The target is an ArnR1-like winged helix-turn-helix domain-containing protein.

Target sequence: MSGYIKERGENLNLKGRLKKRRSRAEIIVDILLAAMEEAKKTQIVYKANLNFRRVKKYLPYLEEKGLIVNTGSEYKTTEKGKQFLRVYQRMDEQLK

Starting nanobody, numbered sequentially along the chain: QVQLVESGGGLVQPGGSLRLSCAASGFEFGFYGMNWVRQPPGKGLEWVSGISALGERTTYADSVEGRFTIIRDNDKKMVYLQMTSLKTEDTAVYYCAKDGRDSFLSDSFEYDHEGQGTQVTVSS

All structures and binding effects described here are computed; none have been measured.

The first variant carries G30V, which is predicted to diminish binding sharply. In the starting nanobody, Gly30 lies in CDR1, the first binding loop, and makes a backbone hydrogen bond to the target's Arg86. With valine there, no reliable bound arrangement emerges. A branched side chain may crowd the site or restrict a backbone shape that glycine allows. The starting design remains the current lead.

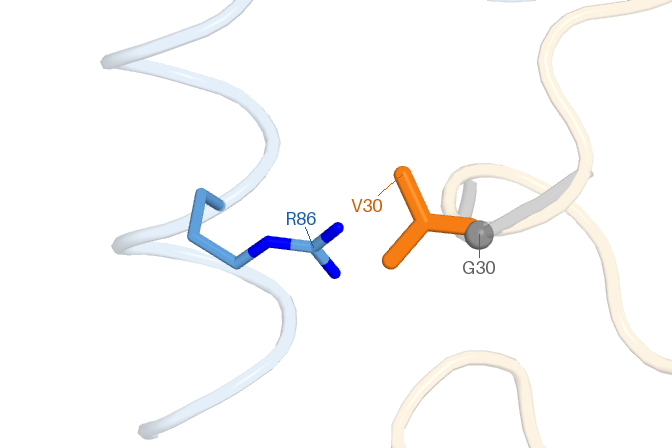
G30V is overlaid on the earlier pose beside target Arg86, with the old residue gray, the new one orange and the target blue. These views use one predicted model apiece and draw its polar contacts as dashes; the text follows the consensus of the predictions, so the two can differ.

S103M/F109V, a pair in CDR3, is computed to be unfavorable. The binder's Ser103 has no stable partner, while its Phe109 rests against target Asn13. The variant cannot be placed with confidence, and the effect of enlarging one side chain cannot be separated from that of shrinking the other.

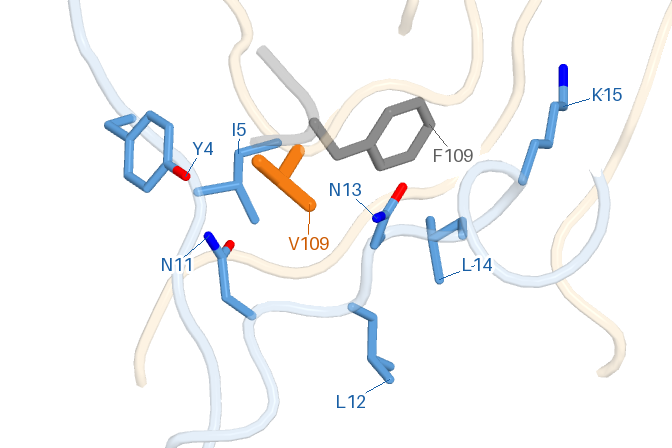
F109V is shown with target Tyr4, Ile5 and Asn11 through Lys15.

A large drop in binding is predicted for F27K. Phe27 of CDR1 only grazes target Glu37, so its contacts do little to explain why the lysine variant has no dependable pose. An aromatic residue here often supports the loop from within, a job that a flexible, charged side chain would probably do poorly.

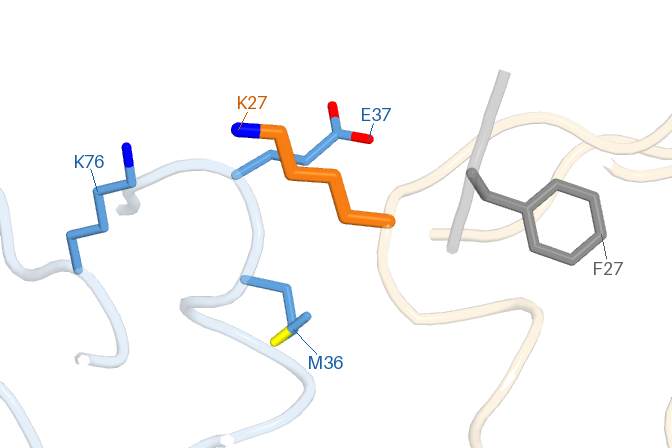
F27K is shown near target Met36, Glu37 and Lys76.

F31Y is predicted to diminish binding. The binder's Phe31 nestles among target Met36, Lys82, Leu85 and Arg86, and makes a backbone hydrogen bond to Gln89. Lysine and arginine have long hydrocarbon stems, so they can help line a nonpolar pocket. Tyrosine adds only a hydroxyl, yet the pose becomes uncertain, suggesting little room for a polar tip.

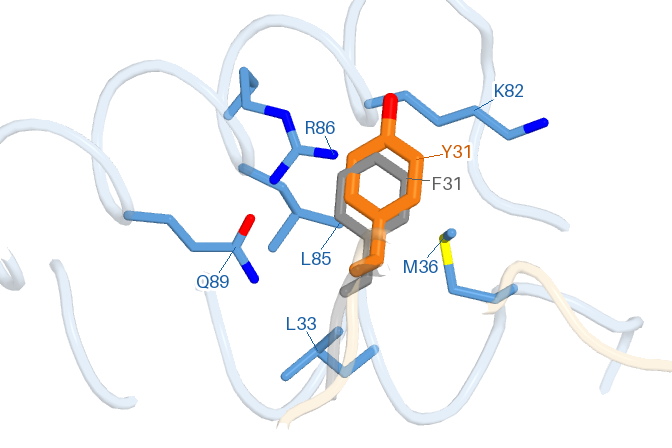
F31Y is drawn among target Met36, Lys82, Leu85 and Arg86.

The combination G26V/G30E/E56I/S103N is computed to be unfavorable. Binder residues Gly26 and Ser103 make no lasting contacts, but Gly30 bonds to target Arg86, and Glu56 in CDR2 hydrogen-bonds to target Glu93 and Gln94. Isoleucine removes a negative charge near Glu93, along with any side-chain hydrogen bonding. Replacing Gly30 may again be costly, though without a trustworthy pose no single mutation can be blamed.

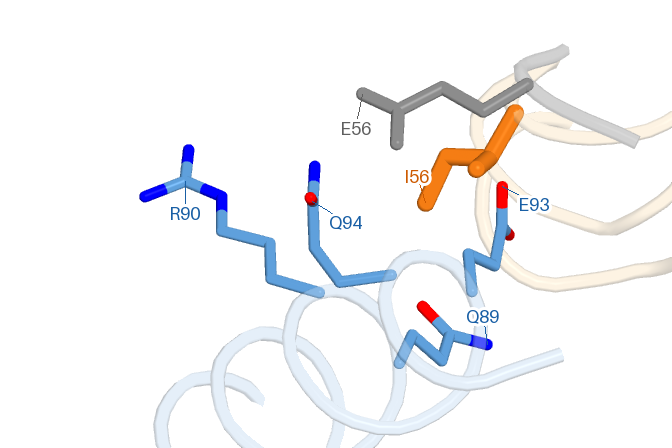
E56I is overlaid on the earlier pose beside target Gln89, Arg90, Glu93 and Gln94.

S106D/Y111R is computed to be roughly neutral. In CDR3, Tyr111 lies against target Tyr4, whereas its arginine replacement finds no steady partner. Position 106, previously free, now brushes Tyr4 as aspartate. The nanobody shifts, and its Phe109 leaves target Asn13, so these aromatic contacts may contribute little in this setting. The current lead is unchanged.

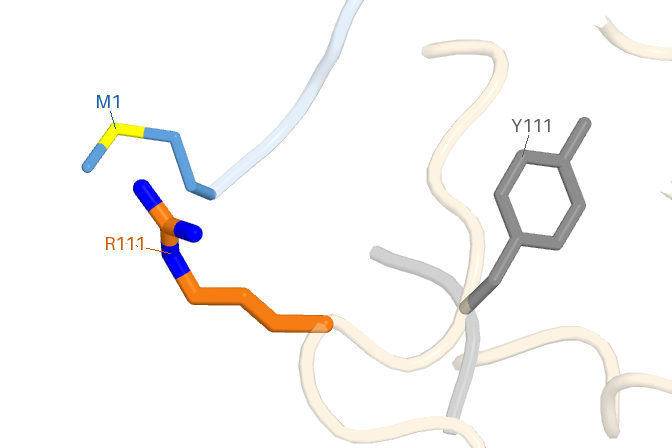
Y111R is shown with target Met1, with the old binder overlaid on the new pose.

F31Y/R101P is predicted to diminish binding greatly. It alters the well-enclosed Phe31 together with Arg101 of CDR3, which only skims target Lys47 and Asn49, and no convincing complex results. F31Y is already unfavorable alone. Proline appears to add to the cost in this combination, for reasons the contacts do not reveal.

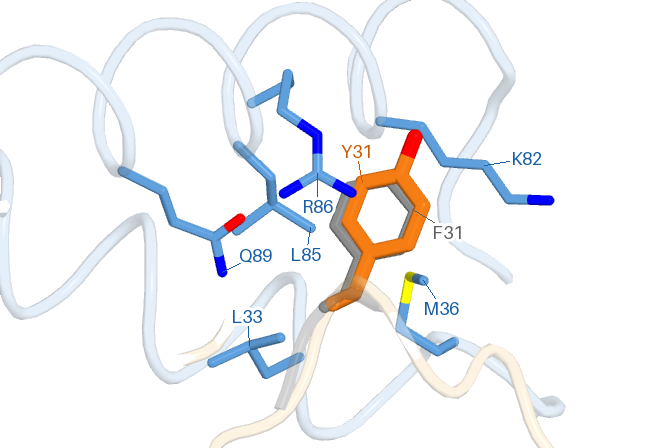
F31Y is shown with target Leu33, Met36, Lys82, Leu85, Arg86 and Gln89.

F31V is computed to be strongly unfavorable. Valine keeps the binder's position 31 nonpolar, but is probably too short to span the space between target Met36 and the helix bearing Leu85, and the binding mode is left unresolved. Read alongside F31Y, this suggests that the pocket selects for both the size and the nonpolar character of phenylalanine.

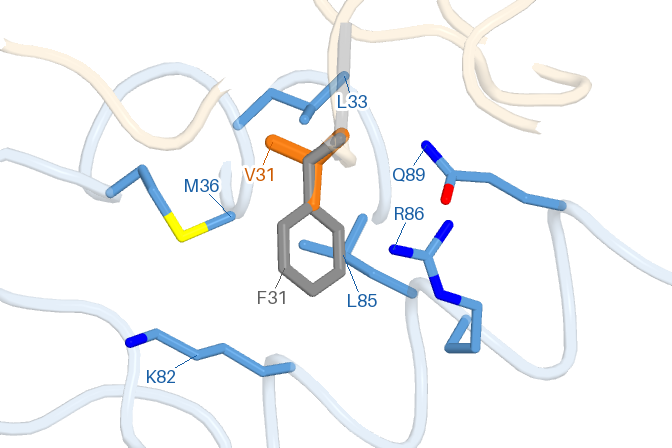
F31V is overlaid on the earlier pose among target Met36, Lys82, Leu85 and Arg86.

For L54M, binding is predicted to diminish steeply. Leu54 of CDR2 lies along a target helix, against Arg86, Gln89, Arg90 and Glu93, with a backbone hydrogen bond to Glu93. Methionine is similarly hydrophobic but yields no reliable pose. The likely lesson is shape: compact, branched leucine may fit where a longer, more flexible chain does not.

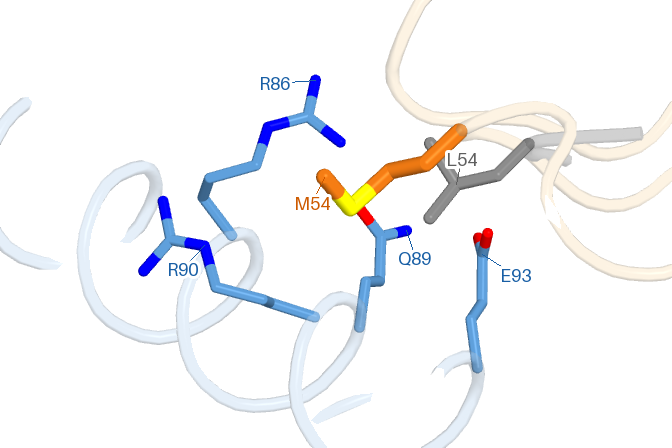
L54M is drawn beside target Arg86, Gln89, Arg90 and Glu93.

R101P/F109V is predicted to boost binding. Where the binder's Arg101 made only glancing contacts, Pro101 sits against the target's helical residues Leu33, Ala34 and Lys47. Val109 trades phenylalanine's contact with target Asn13 for packing on Leu14 and a backbone-to-backbone hydrogen bond with Leu12. The nanobody shifts, bringing its framework residues Val37 and Leu45 onto target Leu14 and its Asp102 onto target Ala48.

Proline's small nonpolar ring plausibly suits the leucine and alanine it meets. Still, each mutation has already appeared in an unfavorable pair, so context seems to matter and neither earns sole credit. This variant becomes the current lead.

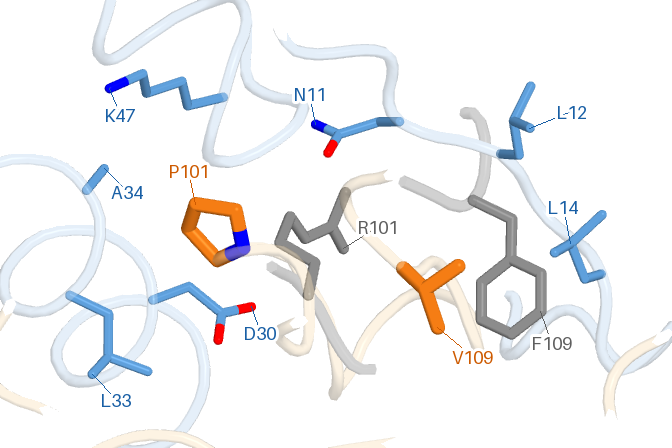
R101P and F109V are shown with target Leu12, Leu14, Leu33, Ala34 and Lys47, with the old binder overlaid on the new pose.

Adding S108R is computed to be favorable. Ser108 in CDR3 scarcely reaches target Leu12 and Asn13, whereas arginine hydrogen-bonds to the target backbone at Tyr46 and Lys47. Its length and multiple donors probably let it engage carbonyl groups beyond serine's reach. The mutation is carried forward.

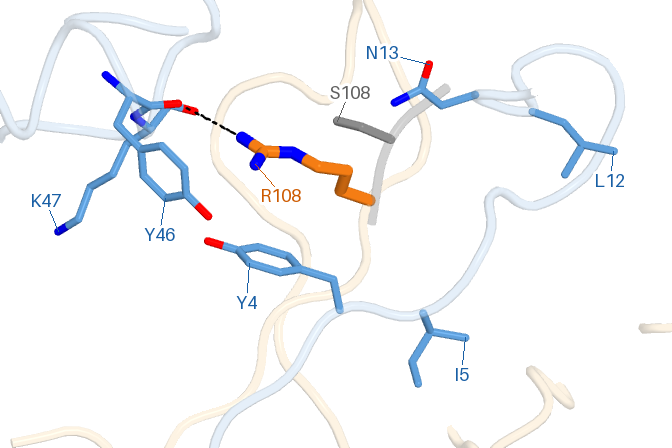
S108R is drawn with target Leu12, Asn13, Tyr46 and Lys47.

D107G is predicted to boost binding. The binder's Asp107 has no consistent partner, and glycine only brushes target Asn13, Leu14 and Lys15. Elsewhere, however, binder Arg57 gains a salt bridge to target Asp92, and binder Asp102 a hydrogen bond to target Asn49. The benefit may be indirect, with glycine letting CDR3 settle more comfortably. D107G joins the current lead.

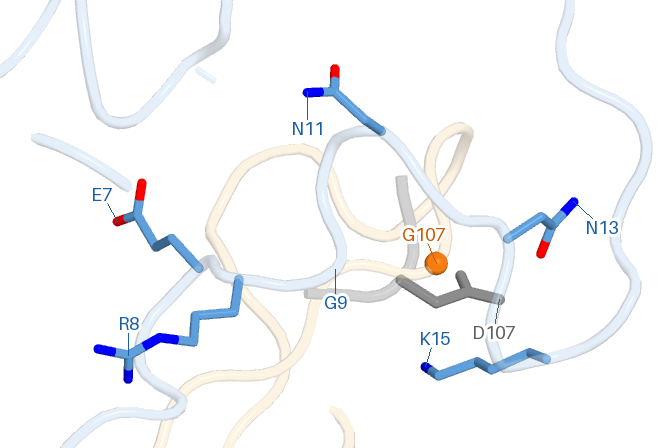
D107G is shown near target Glu7, Arg8, Asn11, Asn13 and Lys15.

With F104D, the computed effect is strongly unfavorable. Phe104 of CDR3 leans on target Val29, while aspartate instead forms a salt bridge with target Lys47. The pose moves, and binder Asp102 loses its contacts with target Ala48 and Asn49. A second negative charge so near Asp102 may rearrange the loop, at a cost that the new salt bridge cannot repay.

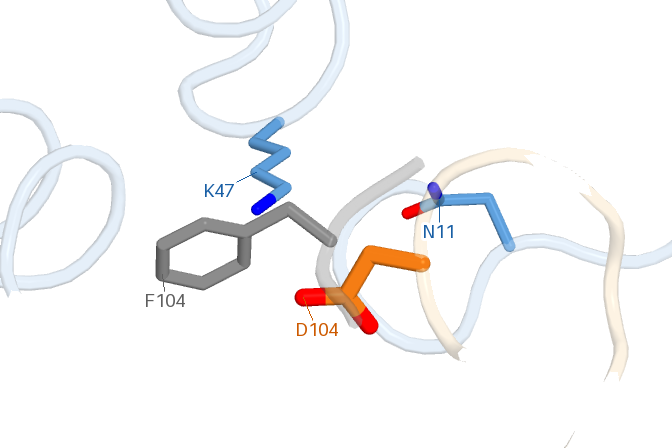
F104D is shown with target Asn11 and Lys47, with the old binder overlaid on the new pose.

E28Q/R57H/F104S/E110N is computed to be favorable. The binder's Gln28 keeps its contact with target Met36 and gives up a salt bridge to Lys82, but replaces a like-charge encounter with Glu37 by a backbone hydrogen bond. His57 stays against target Lys96 while losing arginine's bonds to Asp92. Ser104 leaves target Val29 to rest on Arg22, hydrogen-bond to Asn49 and pair backbones with Lys20. Position 110 has no steady contact before or after.

As the nanobody repositions, its Trp47 moves from target Leu14 and Lys15 to Ile5, its Leu105 meets target Tyr4, and its Asn35 loses a bond to target Lys15. Position 104 evidently need not be aromatic, and neutral serine may suit these polar loops better than aspartate does, though its share is not isolated. All four mutations enter the current lead.

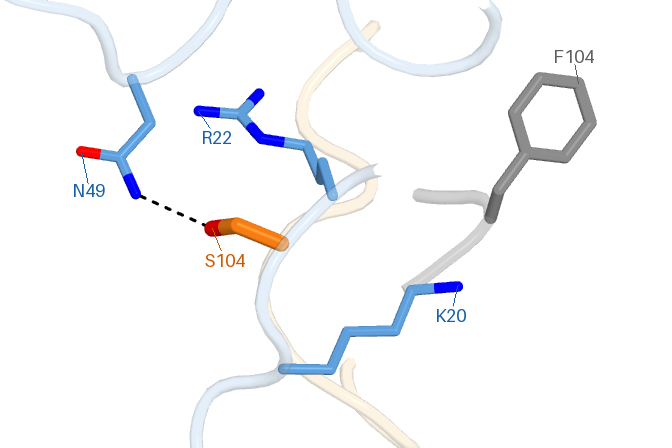
F104S is shown with target Lys20, Arg22 and Asn49, with the old binder overlaid on the new pose.

Q28R/N110K is predicted to diminish binding severely. The binder's Gln28 engages target Met36 and Glu37, while its Asn110 has no regular partner. With both made positive, the complex cannot be modelled confidently. Repulsion between Arg28 and target Lys82 is one possibility, but the lysine may also contribute.

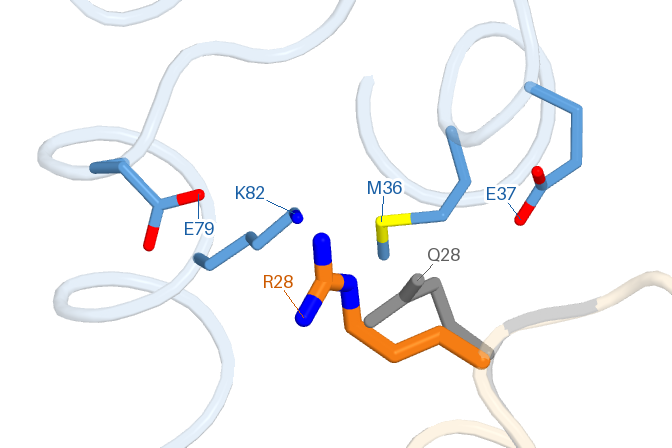
Q28R is overlaid on the earlier pose near target Met36, Glu37, Glu79 and Lys82.

H57R/L105G/S106G/N110A is computed to be unfavorable. Binder Arg57 recovers its bonds to target Asp92, Ala110 meets target Tyr4, and Gly55 gains a backbone hydrogen bond to target Glu93. However, Gly105 loses leucine's packing against target Tyr4 and Lys19, and both new glycines make only faint contacts. The shifted pose also breaks the links from binder Gln28, Trp47 and Ser104 to target Glu37, Ile5 and Lys20, respectively. Adjacent glycines may loosen CDR3 enough to outweigh the gains.

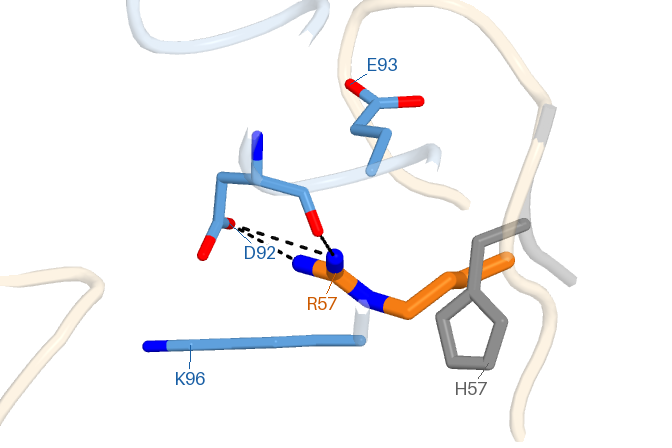
H57R is drawn beside target Asp92, Glu93 and Lys96.

F31E/S103Y/L105R/H113E is predicted to diminish binding by a wide margin. In the current lead, Phe31 fills its pocket, Ser103 hydrogen-bonds to target Asp30, Leu105 lies against target Tyr4 and Lys19, and His113 has no stable contact. The variant lacks a credible pose. Charge in the pocket, bulk beside Asp30 and arginine near Lys19 are all plausible liabilities, and none is tested alone.

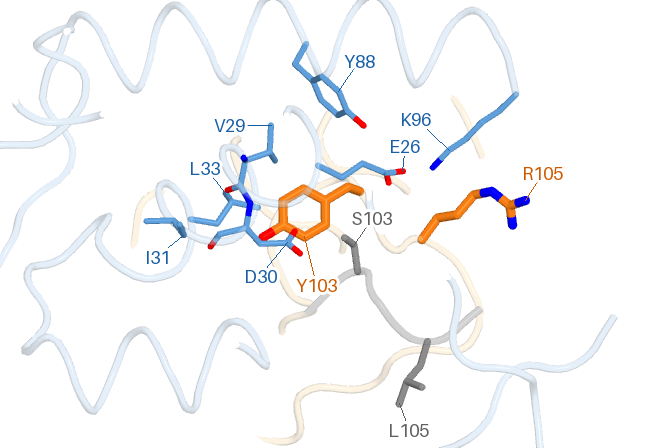
S103Y and L105R are overlaid on the earlier pose with target Glu26, Val29, Asp30, Leu33 and Tyr88.

The best design overall carries E28Q/R57H/R101P/F104S/D107G/S108R/F109V/E110N. It is predicted to bind far better than the start, and its interface is modelled with confidence.

Final sequence: QVQLVESGGGLVQPGGSLRLSCAASGFQFGFYGMNWVRQPPGKGLEWVSGISALGEHTTYADSVEGRFTIIRDNDKKMVYLQMTSLKTEDTAVYYCAKDGPDSSLSGRVNYDHEGQGTQVTVSS

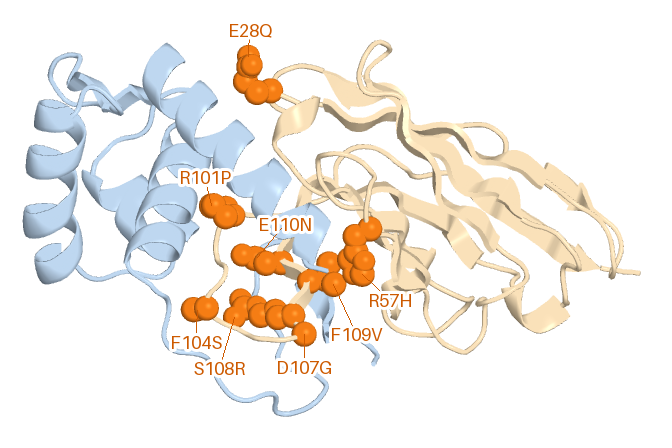
The final complex shows the target in pale blue and the binder in pale orange, with side chains that differ from the start as orange spheres.

Against this target, the predictions favor a binder anchored by two closely fitted hydrophobic side chains: Phe31 among target Met36, Lys82, Leu85 and Arg86, and Leu54 along the helix from Arg86 to Glu93. Hydrogen bonds surround them, from binder Gly30 to target Arg86, Tyr32 to target Leu33, and Ser52, Ala53 and Glu56 to target Glu93. Neutral Gln28 is accommodated between target Glu37 and Lys82.

In CDR3, the predictions favor glycine at 107 and arginine at 108, each supported by a single mutation, although Arg108 ends up against target Tyr4 in the final pose. The favored combination also places compact Pro101 on target Leu33 and Ala34, Asp102 in a salt bridge with target Arg22, and small polar serines at 103 and 104 beside target Asp30 and Asn49. The binder's bulky Trp47, Leu105 and Tyr111 cover the target strand at Tyr4 and Ile5.

The predictions argue against replacing the binder's Gly30, Phe31 or Leu54, even with close relatives at the latter two, and against lysine at 27 or aspartate at 104. More tentatively, since these changes come in groups, they disfavor positive charges at both 28 and 110 and the loss of leucine at 105.